The binder covers a patch of strands, loops and adjoining helix on a DUF3181 family protein from Anthocerotibacteraceae. Here the target presents aliphatic and aromatic side chains alongside charged residues and backbone groups free to form hydrogen bonds.

The target sequence is: MNLRTRVETLAAALGQDVYLEIARWRLYLADAHLDVPLATQISLLMDDGLVSDAQIDAVLEHILVTLGDGNHQVPLAHFLPTNARRRLNQIVDEALVNHR

The starting design, a helical minibinder of 70 residues, is: MGPLEILDEIVKIANKVGIKFKSPEELLEFFEFLEEKFGDLEKALEGFKKNLDAFRKAYEEFIKEKEANQ

Backbone model:
Amino acid sequence: MNLRTRVETLAAALGQDVYLEIARWRLYLADAHLDVPLATQISLLMDDGLVSDAQIDAVLEHILVTLGDGNHQVPLAHFLPTNARRRLNQIVDEALVNHR
Amino acid sequence: MGPLEILDEIVKIANKVGIKFKSPEELLEFFEFLEEKFGDLEKALEGFKKNLDAFRKAYEEFIKEKEANQ
Repeated sequence: MNLRTRVETLAAALGQDVYLEIARWRLYLADAHLDVPLATQISLLMDDGLVSDAQIDAVLEHILVTLGDGNHQVPLAHFLPTNARRRLNQIVDEALVNHR
Repeated sequence: MGPLEILDEIVKIANKVGIKFKSPEELLEFFEFLEEKFGDLEKALEGFKKNLDAFRKAYEEFIKEKEANQ
């Protein structure tokens, strides 16, 4: 499976089931337009083999949500509640099995 | 208007009045405070754009509540 197809498949799965929690709102990654950026970074990790929790944490800290015309940047990690992070890990684990 | 657009507007208004959030957590706490107090955030933000002092007073109230809970 090439990188483009892997990114597209992973982005669809992440976009549908992983959400940001903003107060009482849940905003799925597809609706936030963060599905492809996240899938791309995780797909690059998969080329190096196993994807650890620490590597996923680093990706989530590196993807920035830009607010106030760029005056404030918030890492994606700050929006992900425990349930959404658990679902993210499940999706990545499933993708790794299919990658092998 | 989705929640990321509402957050974006909160930060834009805060910039205009010289308020800086100390952390992303404080920004999210203030968002929750506004939602709890005003309910209809889109309408509240529209009002704040027309009356920046109302926004400043809301932030001061938020800080007072936060300090009272320590």

Helix 1 of the binder runs from target Ile22, Trp25 and Leu27 to the loop holding target Gly68 and Asp69. Helix 2 reaches from target His78 and Phe79 to target Ala23, Arg24 and Trp25. All structures and binding effects described here are computed, not measured. Each mutant is compared with the parent sequence, the best design up to that point, and only improvements are carried forward.

In terms of predicted binding, Gly2→Asn is an improvement over the parent sequence. Glycine, in the loop before helix 1, has no side chain and makes no lasting contact. Asparagine rests against target Leu27, while nearby binder Leu4 gains target Val65. The benefit plausibly comes from extending this edge of the interface, and Asn2 is kept.

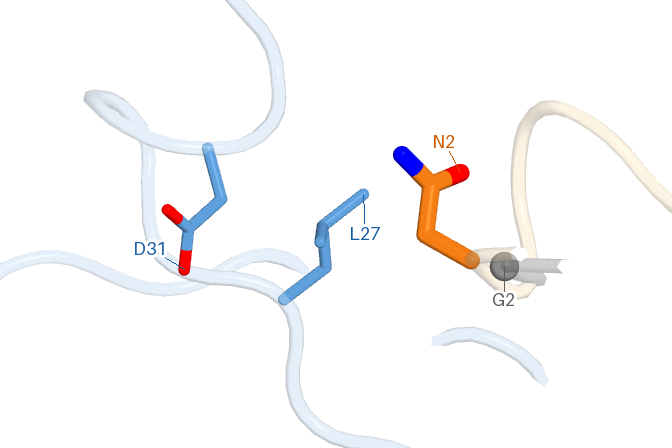
Gly2→Asn beside target Leu27 and Asp31, with the old residue in gray, the new in orange and the target's residues in blue. Here and below, any dashes link polar atoms that lie close in one sampled model; the description keeps to bonds found in a majority of the models.

Asn2→Thr + Pro3→Gln + Glu35→Tyr seems to hurt predicted binding badly. Thr2 still touches target Leu27, but Gln3, at the start of helix 1, loses proline's contact with it. On helix 2, Tyr35 stays against target Trp25 but gives up glutamate's hydrogen bond to it and salt bridge to target Arg24. Binder Glu32 and Glu36 pair with that arginine instead, without rescuing the mutant.

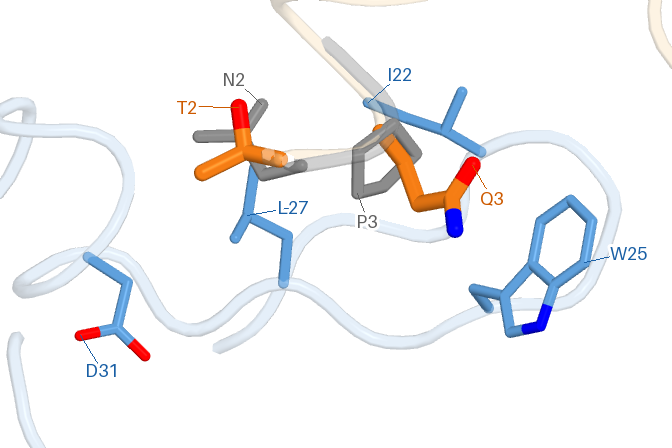
Pro3→Gln and Asn2→Thr beside target Ile22, Trp25, Leu27 and Asp31.

Asp8→Tyr + Phe31→Trp + Glu32→Tyr is expected to make a much looser binder. In the parent sequence, Asp8 on helix 1 hydrogen-bonds to the backbone of target Gly68, while Phe31 and Glu32 on helix 2 both lie against target Ala23. The larger aromatic replacements may crowd these loops, but the mutant cannot be placed reliably on the target, so the cause is uncertain.

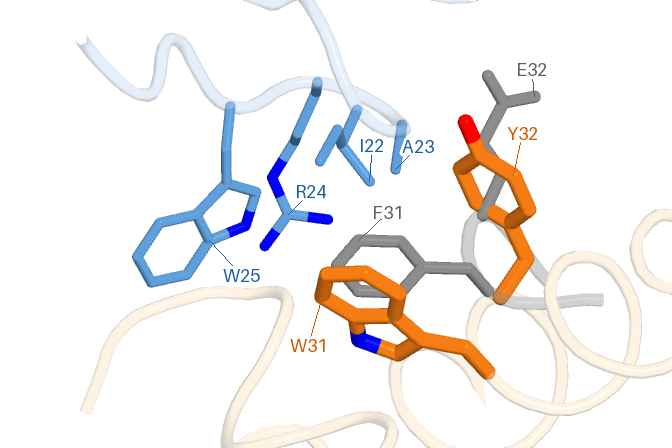
Phe31→Trp and Glu32→Tyr beside target Ile22, Ala23, Arg24 and Trp25.

For computed binding, Asn15→Asp is neither a gain nor a loss. Asparagine, on helix 1, hydrogen-bonds to target Asn71 and the backbone of target Gly68, whereas aspartate bonds to target His72. One polar arrangement apparently substitutes for the other, and the parent sequence stands.

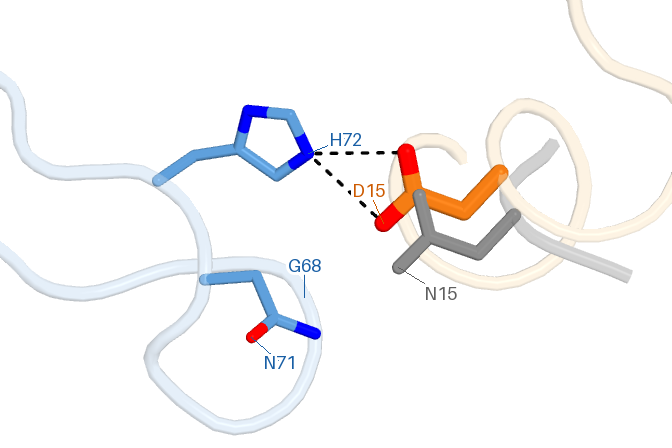
Asn15→Asp beside target Gly68, Asn71 and His72.

Leu28→Phe appears binding-neutral in the prediction. Either side chain reaches from helix 2 to target Phe79, so the ring finds no new partner. Changes elsewhere may offset one another: binder Leu4 gains target Phe79, for example, while binder Asn15 loses its hydrogen bond to target Asn71.

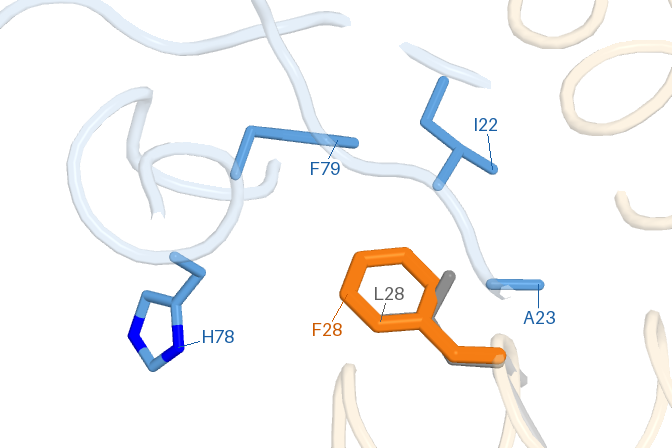
Leu28→Phe beside target Ile22, Ala23, His78 and Phe79.

Glu35→Lys is predicted to make a looser binder. Lysine still lies against target Trp25 and finds the backbone of target Ala23, but the salt bridge to target Arg24 and the hydrogen bond to the tryptophan disappear. Because this mutation stands alone, it suggests that negative charge facing the arginine matters, and that a backbone hydrogen bond does not repay its reversal.

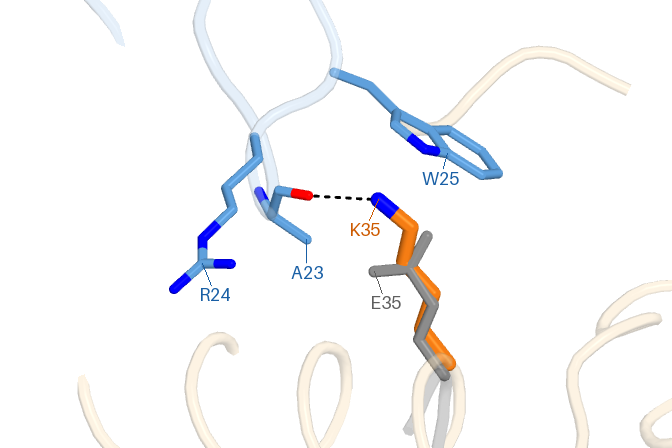
Glu35→Lys beside target Ala23, Arg24 and Trp25.

In modelled binding, Leu4→Phe + Asn15→Met + Lys20→Arg is a step backward. On helix 1, Phe4 keeps leucine's partners and adds target Leu20, Ala32 and Phe79, but binder Leu7 loses its own contact with that phenylalanine. Met15 touches target Gly68 and Asn71 without asparagine's hydrogen bonds, and Arg20, in a loop, has no stable partner where lysine grazes target Asn71. Wider hydrophobic contact at one position does not guarantee a better interface.

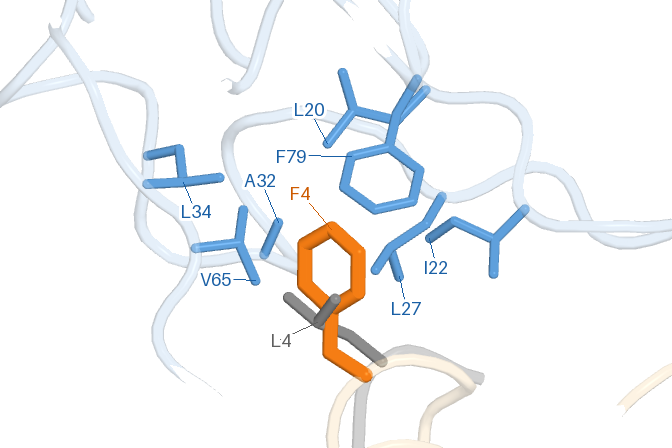
Leu4→Phe among target Leu20, Ile22, Leu27, Ala32, Val65 and Phe79.

Pro24→Ile + Leu28→Phe + Glu32→Asp seems to help predicted binding, and all three helix 2 mutations are kept. Ile24 retains target Val74 and trades target His78 for Phe79. Phe28 now spans target Ile22, Ala23 and Phe79, while the shorter Asp32 only brushes target Ala23 and Arg24. Since Leu28→Phe alone is neutral, the gain presumably needs at least one of its companions.

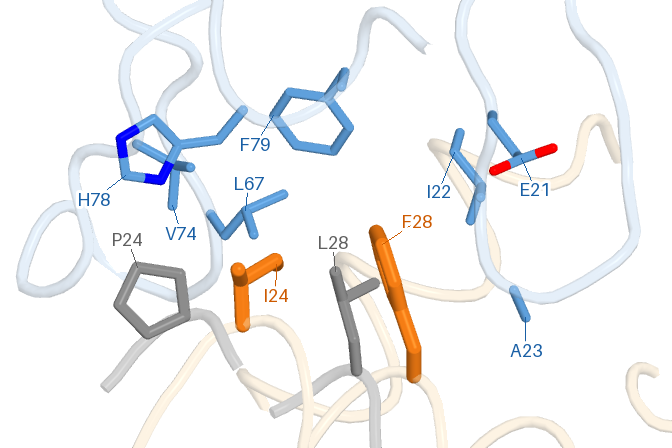
Leu28→Phe and Pro24→Ile beside target Ile22, Ala23, Val74, His78 and Phe79.

Asn2→Ile + Leu4→Tyr + Val11→Met is expected to loosen binding greatly. In the parent sequence, Asn2 touches target Leu27, Leu4 nestles among target Ile22, Leu27, Val65 and Phe79, and Val11 on helix 1 meets target Leu67, Gly68 and His72. Tyrosine and methionine may overfill these sites, although no trustworthy bound structure emerges to show it.

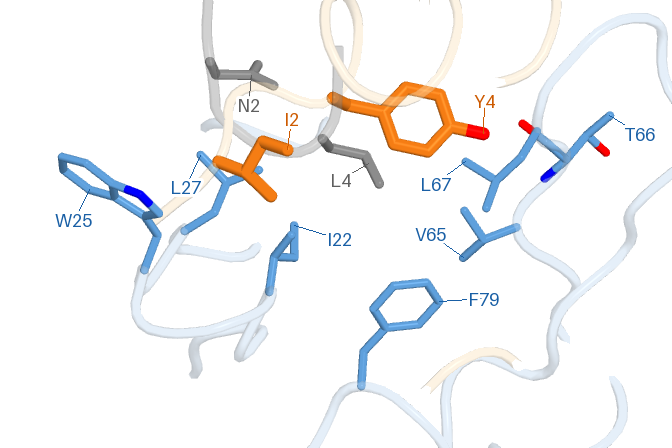
Leu4→Tyr and Asn2→Ile, laid onto the pose of the parent sequence, near target Ile22, Leu27, Val65 and Phe79.

In terms of computed binding, Phe31→Tyr improves on the parent sequence and is kept. Both rings lie against target Ala23 and Trp25, but tyrosine also reaches target Ile22. Its hydroxyl shows no hydrogen bond to the target, so better seating of the ring is the likelier explanation.

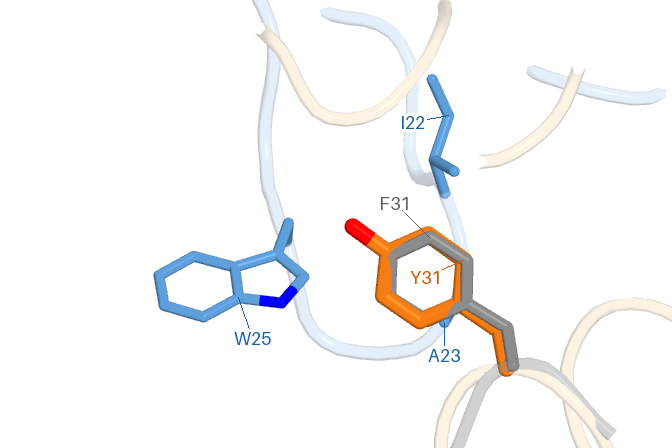
Phe31→Tyr beside target Ile22, Ala23 and Trp25.

Asp8→Glu + Lys12→Arg + Asn15→His appears to hurt modelled binding. Glu8 still touches target Leu67, Arg12 preserves the salt bridge to target Asp69, and His15 hydrogen-bonds to target Asn71. However, all three helix 1 positions let go of target Gly68, including the backbone hydrogen bonds made by Asp8 and Asn15. Together, the larger side chains probably fit this loop less closely.

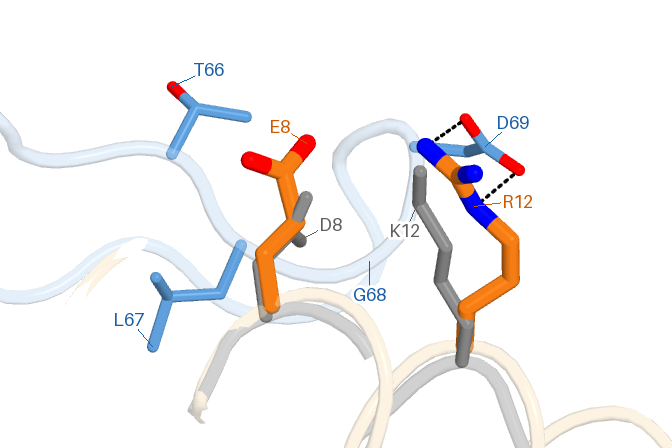
Asp8→Glu and Lys12→Arg beside target Thr66, Leu67, Gly68 and Asp69.

Asn15→Asp + Phe28→Asn + Tyr59→Phe is predicted to make a tighter binder and becomes the parent sequence. Asn28 gives up the ring's contacts with target Ile22 and Phe79, but its amide hydrogen-bonds to the backbone of target Ala23. Asp15 switches from target Gly68 to His72, and position 59, on helix 4, stays out of the interface. Given that Asn15→Asp alone is neutral in an earlier background, Asn28 is a plausible contributor, though no mutant isolates it.

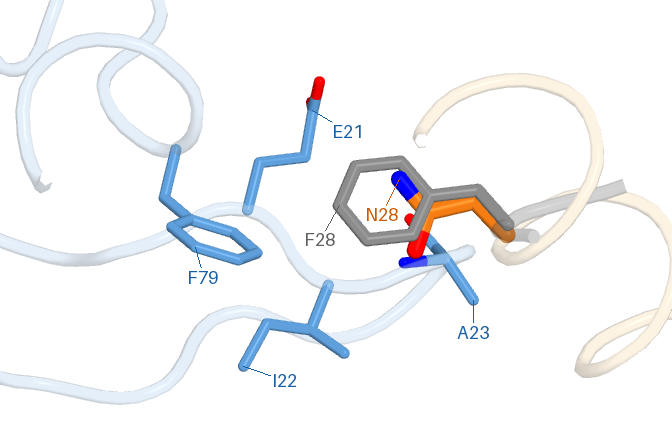
Phe28→Asn beside target Glu21, Ile22, Ala23 and Phe79.

Lys12→Arg + Asn28→Ser + Glu35→Gln is a step backward in predicted binding. Arg12 keeps lysine's contacts, but the shorter Ser28 touches target Ala23 without bonding to its backbone. Uncharged Gln35 loses the salt bridge to target Arg24 and the hydrogen bond to target Trp25. These polar losses along helix 2 are the likely cause.

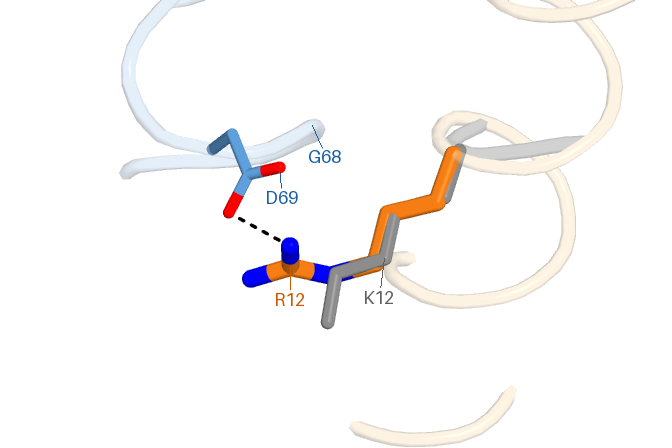
Lys12→Arg beside target Gly68 and Asp69.

Asp32→Glu seems to leave computed binding about where it is. Glutamate still touches target Ala23 and Arg24 but lacks aspartate's hydrogen bond to the arginine's backbone, and binder Asn2 loses its bond to the backbone of target Asp31. These bonds apparently add little on balance, and Asp32 stays.

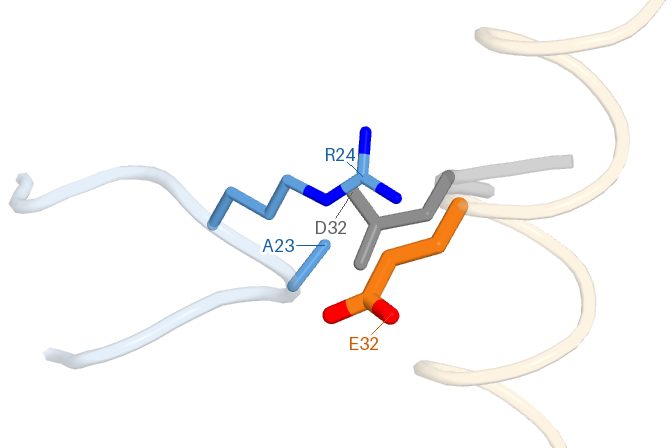
Asp32→Glu beside target Ala23 and Arg24.

Asn2→Phe is expected to make a far looser binder. Asparagine rests on target Leu27 and bonds to the backbone of target Asp31, whereas phenylalanine settles against nothing on the target. The ring seems ill suited to this edge. Yet the preceding mutant loses the same hydrogen bond harmlessly, so that loss alone does not explain so large a drop.

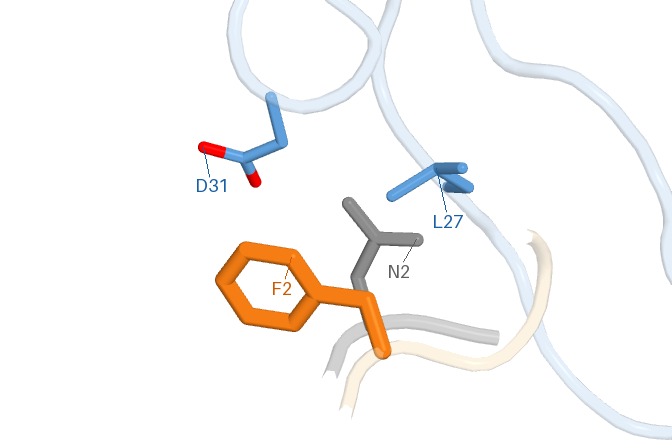
Asn2→Phe beside target Leu27 and Asp31.

For modelled binding, Lys12→Arg alone is neither a gain nor a loss, and lysine remains. Both positive side chains lie along target Gly68 and form a salt bridge with target Asp69. This suggests that the two earlier mutants containing Arg12 suffer from their other mutations.

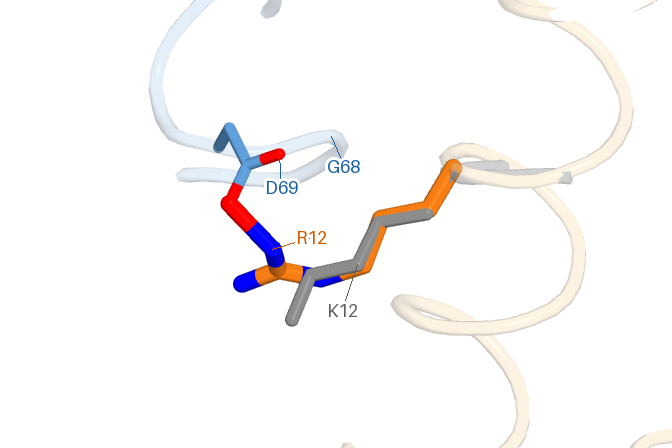
Lys12→Arg next to target Gly68 and Asp69.

Pro3→Leu + Val11→His + Ile24→Phe appears to damage predicted binding severely. In the parent sequence, Pro3 sits against target Ile22 and Trp25, Val11 against target Leu67, Gly68 and His72, and Ile24 against target Phe79. Every replacement is larger, so crowding is possible, but the mutant's position on the target is too uncertain to assign blame.

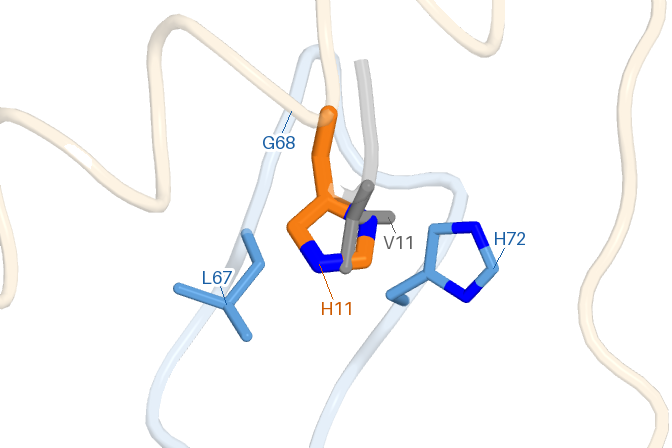
Val11→His beside target Leu67, Gly68 and His72.

Leu7→Tyr + Lys12→Gln + Asp15→Phe is predicted to make a much looser binder. No dependable complex results, leaving only the old contacts as a guide. Tyrosine adds bulk and a hydroxyl where Leu7 of helix 1 meets target Ile22 and Phe79. Glutamine cannot form the salt bridge to target Asp69, nor phenylalanine the hydrogen bond to target His72. Any of these changes could contribute.

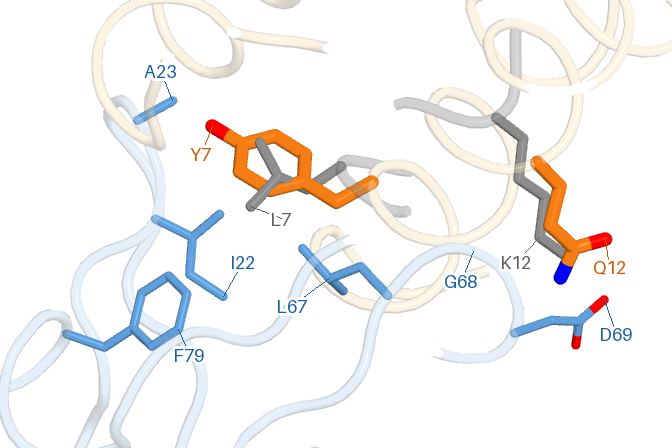
Leu7→Tyr and Lys12→Gln beside target Ile22, Leu67, Gly68, Asp69 and Phe79.

The best design overall carries Gly2→Asn + Asn15→Asp + Pro24→Ile + Leu28→Asn + Phe31→Tyr + Glu32→Asp + Tyr59→Phe. It is predicted to bind far better than the starting design, and its interface is modelled with confidence.

Its sequence is: MNPLEILDEIVKIADKVGIKFKSIEELNEFYDFLEEKFGDLEKALEGFKKNLDAFRKAFEEFIKEKEANQ

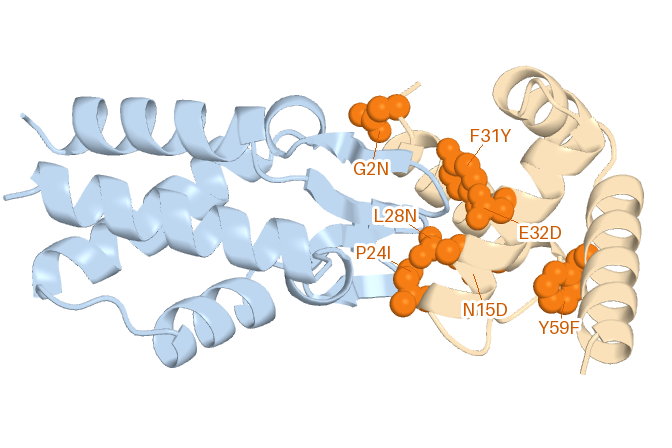
The whole final complex, with the target in pale blue, the binder in pale orange and side chains that differ from the start as orange spheres.

Against this target, the predictions favor a compact hydrophobic center with well-matched polar edges. Binder Pro3, Leu4, Leu7, Val11 and Ile24 cover target Ile22, Trp25, Val65, Leu67 and Phe79, and tyrosine serves better than phenylalanine at binder position 31. Every mutant that enlarges position 3, 4, 7 or 11 fares worse, although each carries other mutations too.

Around that center, the predictions favor glutamate at binder position 35, facing target Arg24 and Trp25, and either lysine or arginine at position 12, facing target Asp69. Short polar side chains complete the interface: binder Asn2, Asp8 and Asn28 bond to the target backbone, and binder Asp15 to target His72. Position 15 also tolerates asparagine in an earlier background, and position 32 accepts either acid. The changes to avoid are phenylalanine at position 2, loss or reversal of the charge at position 35, and combinations that add bulk along helix 1 or give up its hydrogen bonds to the target.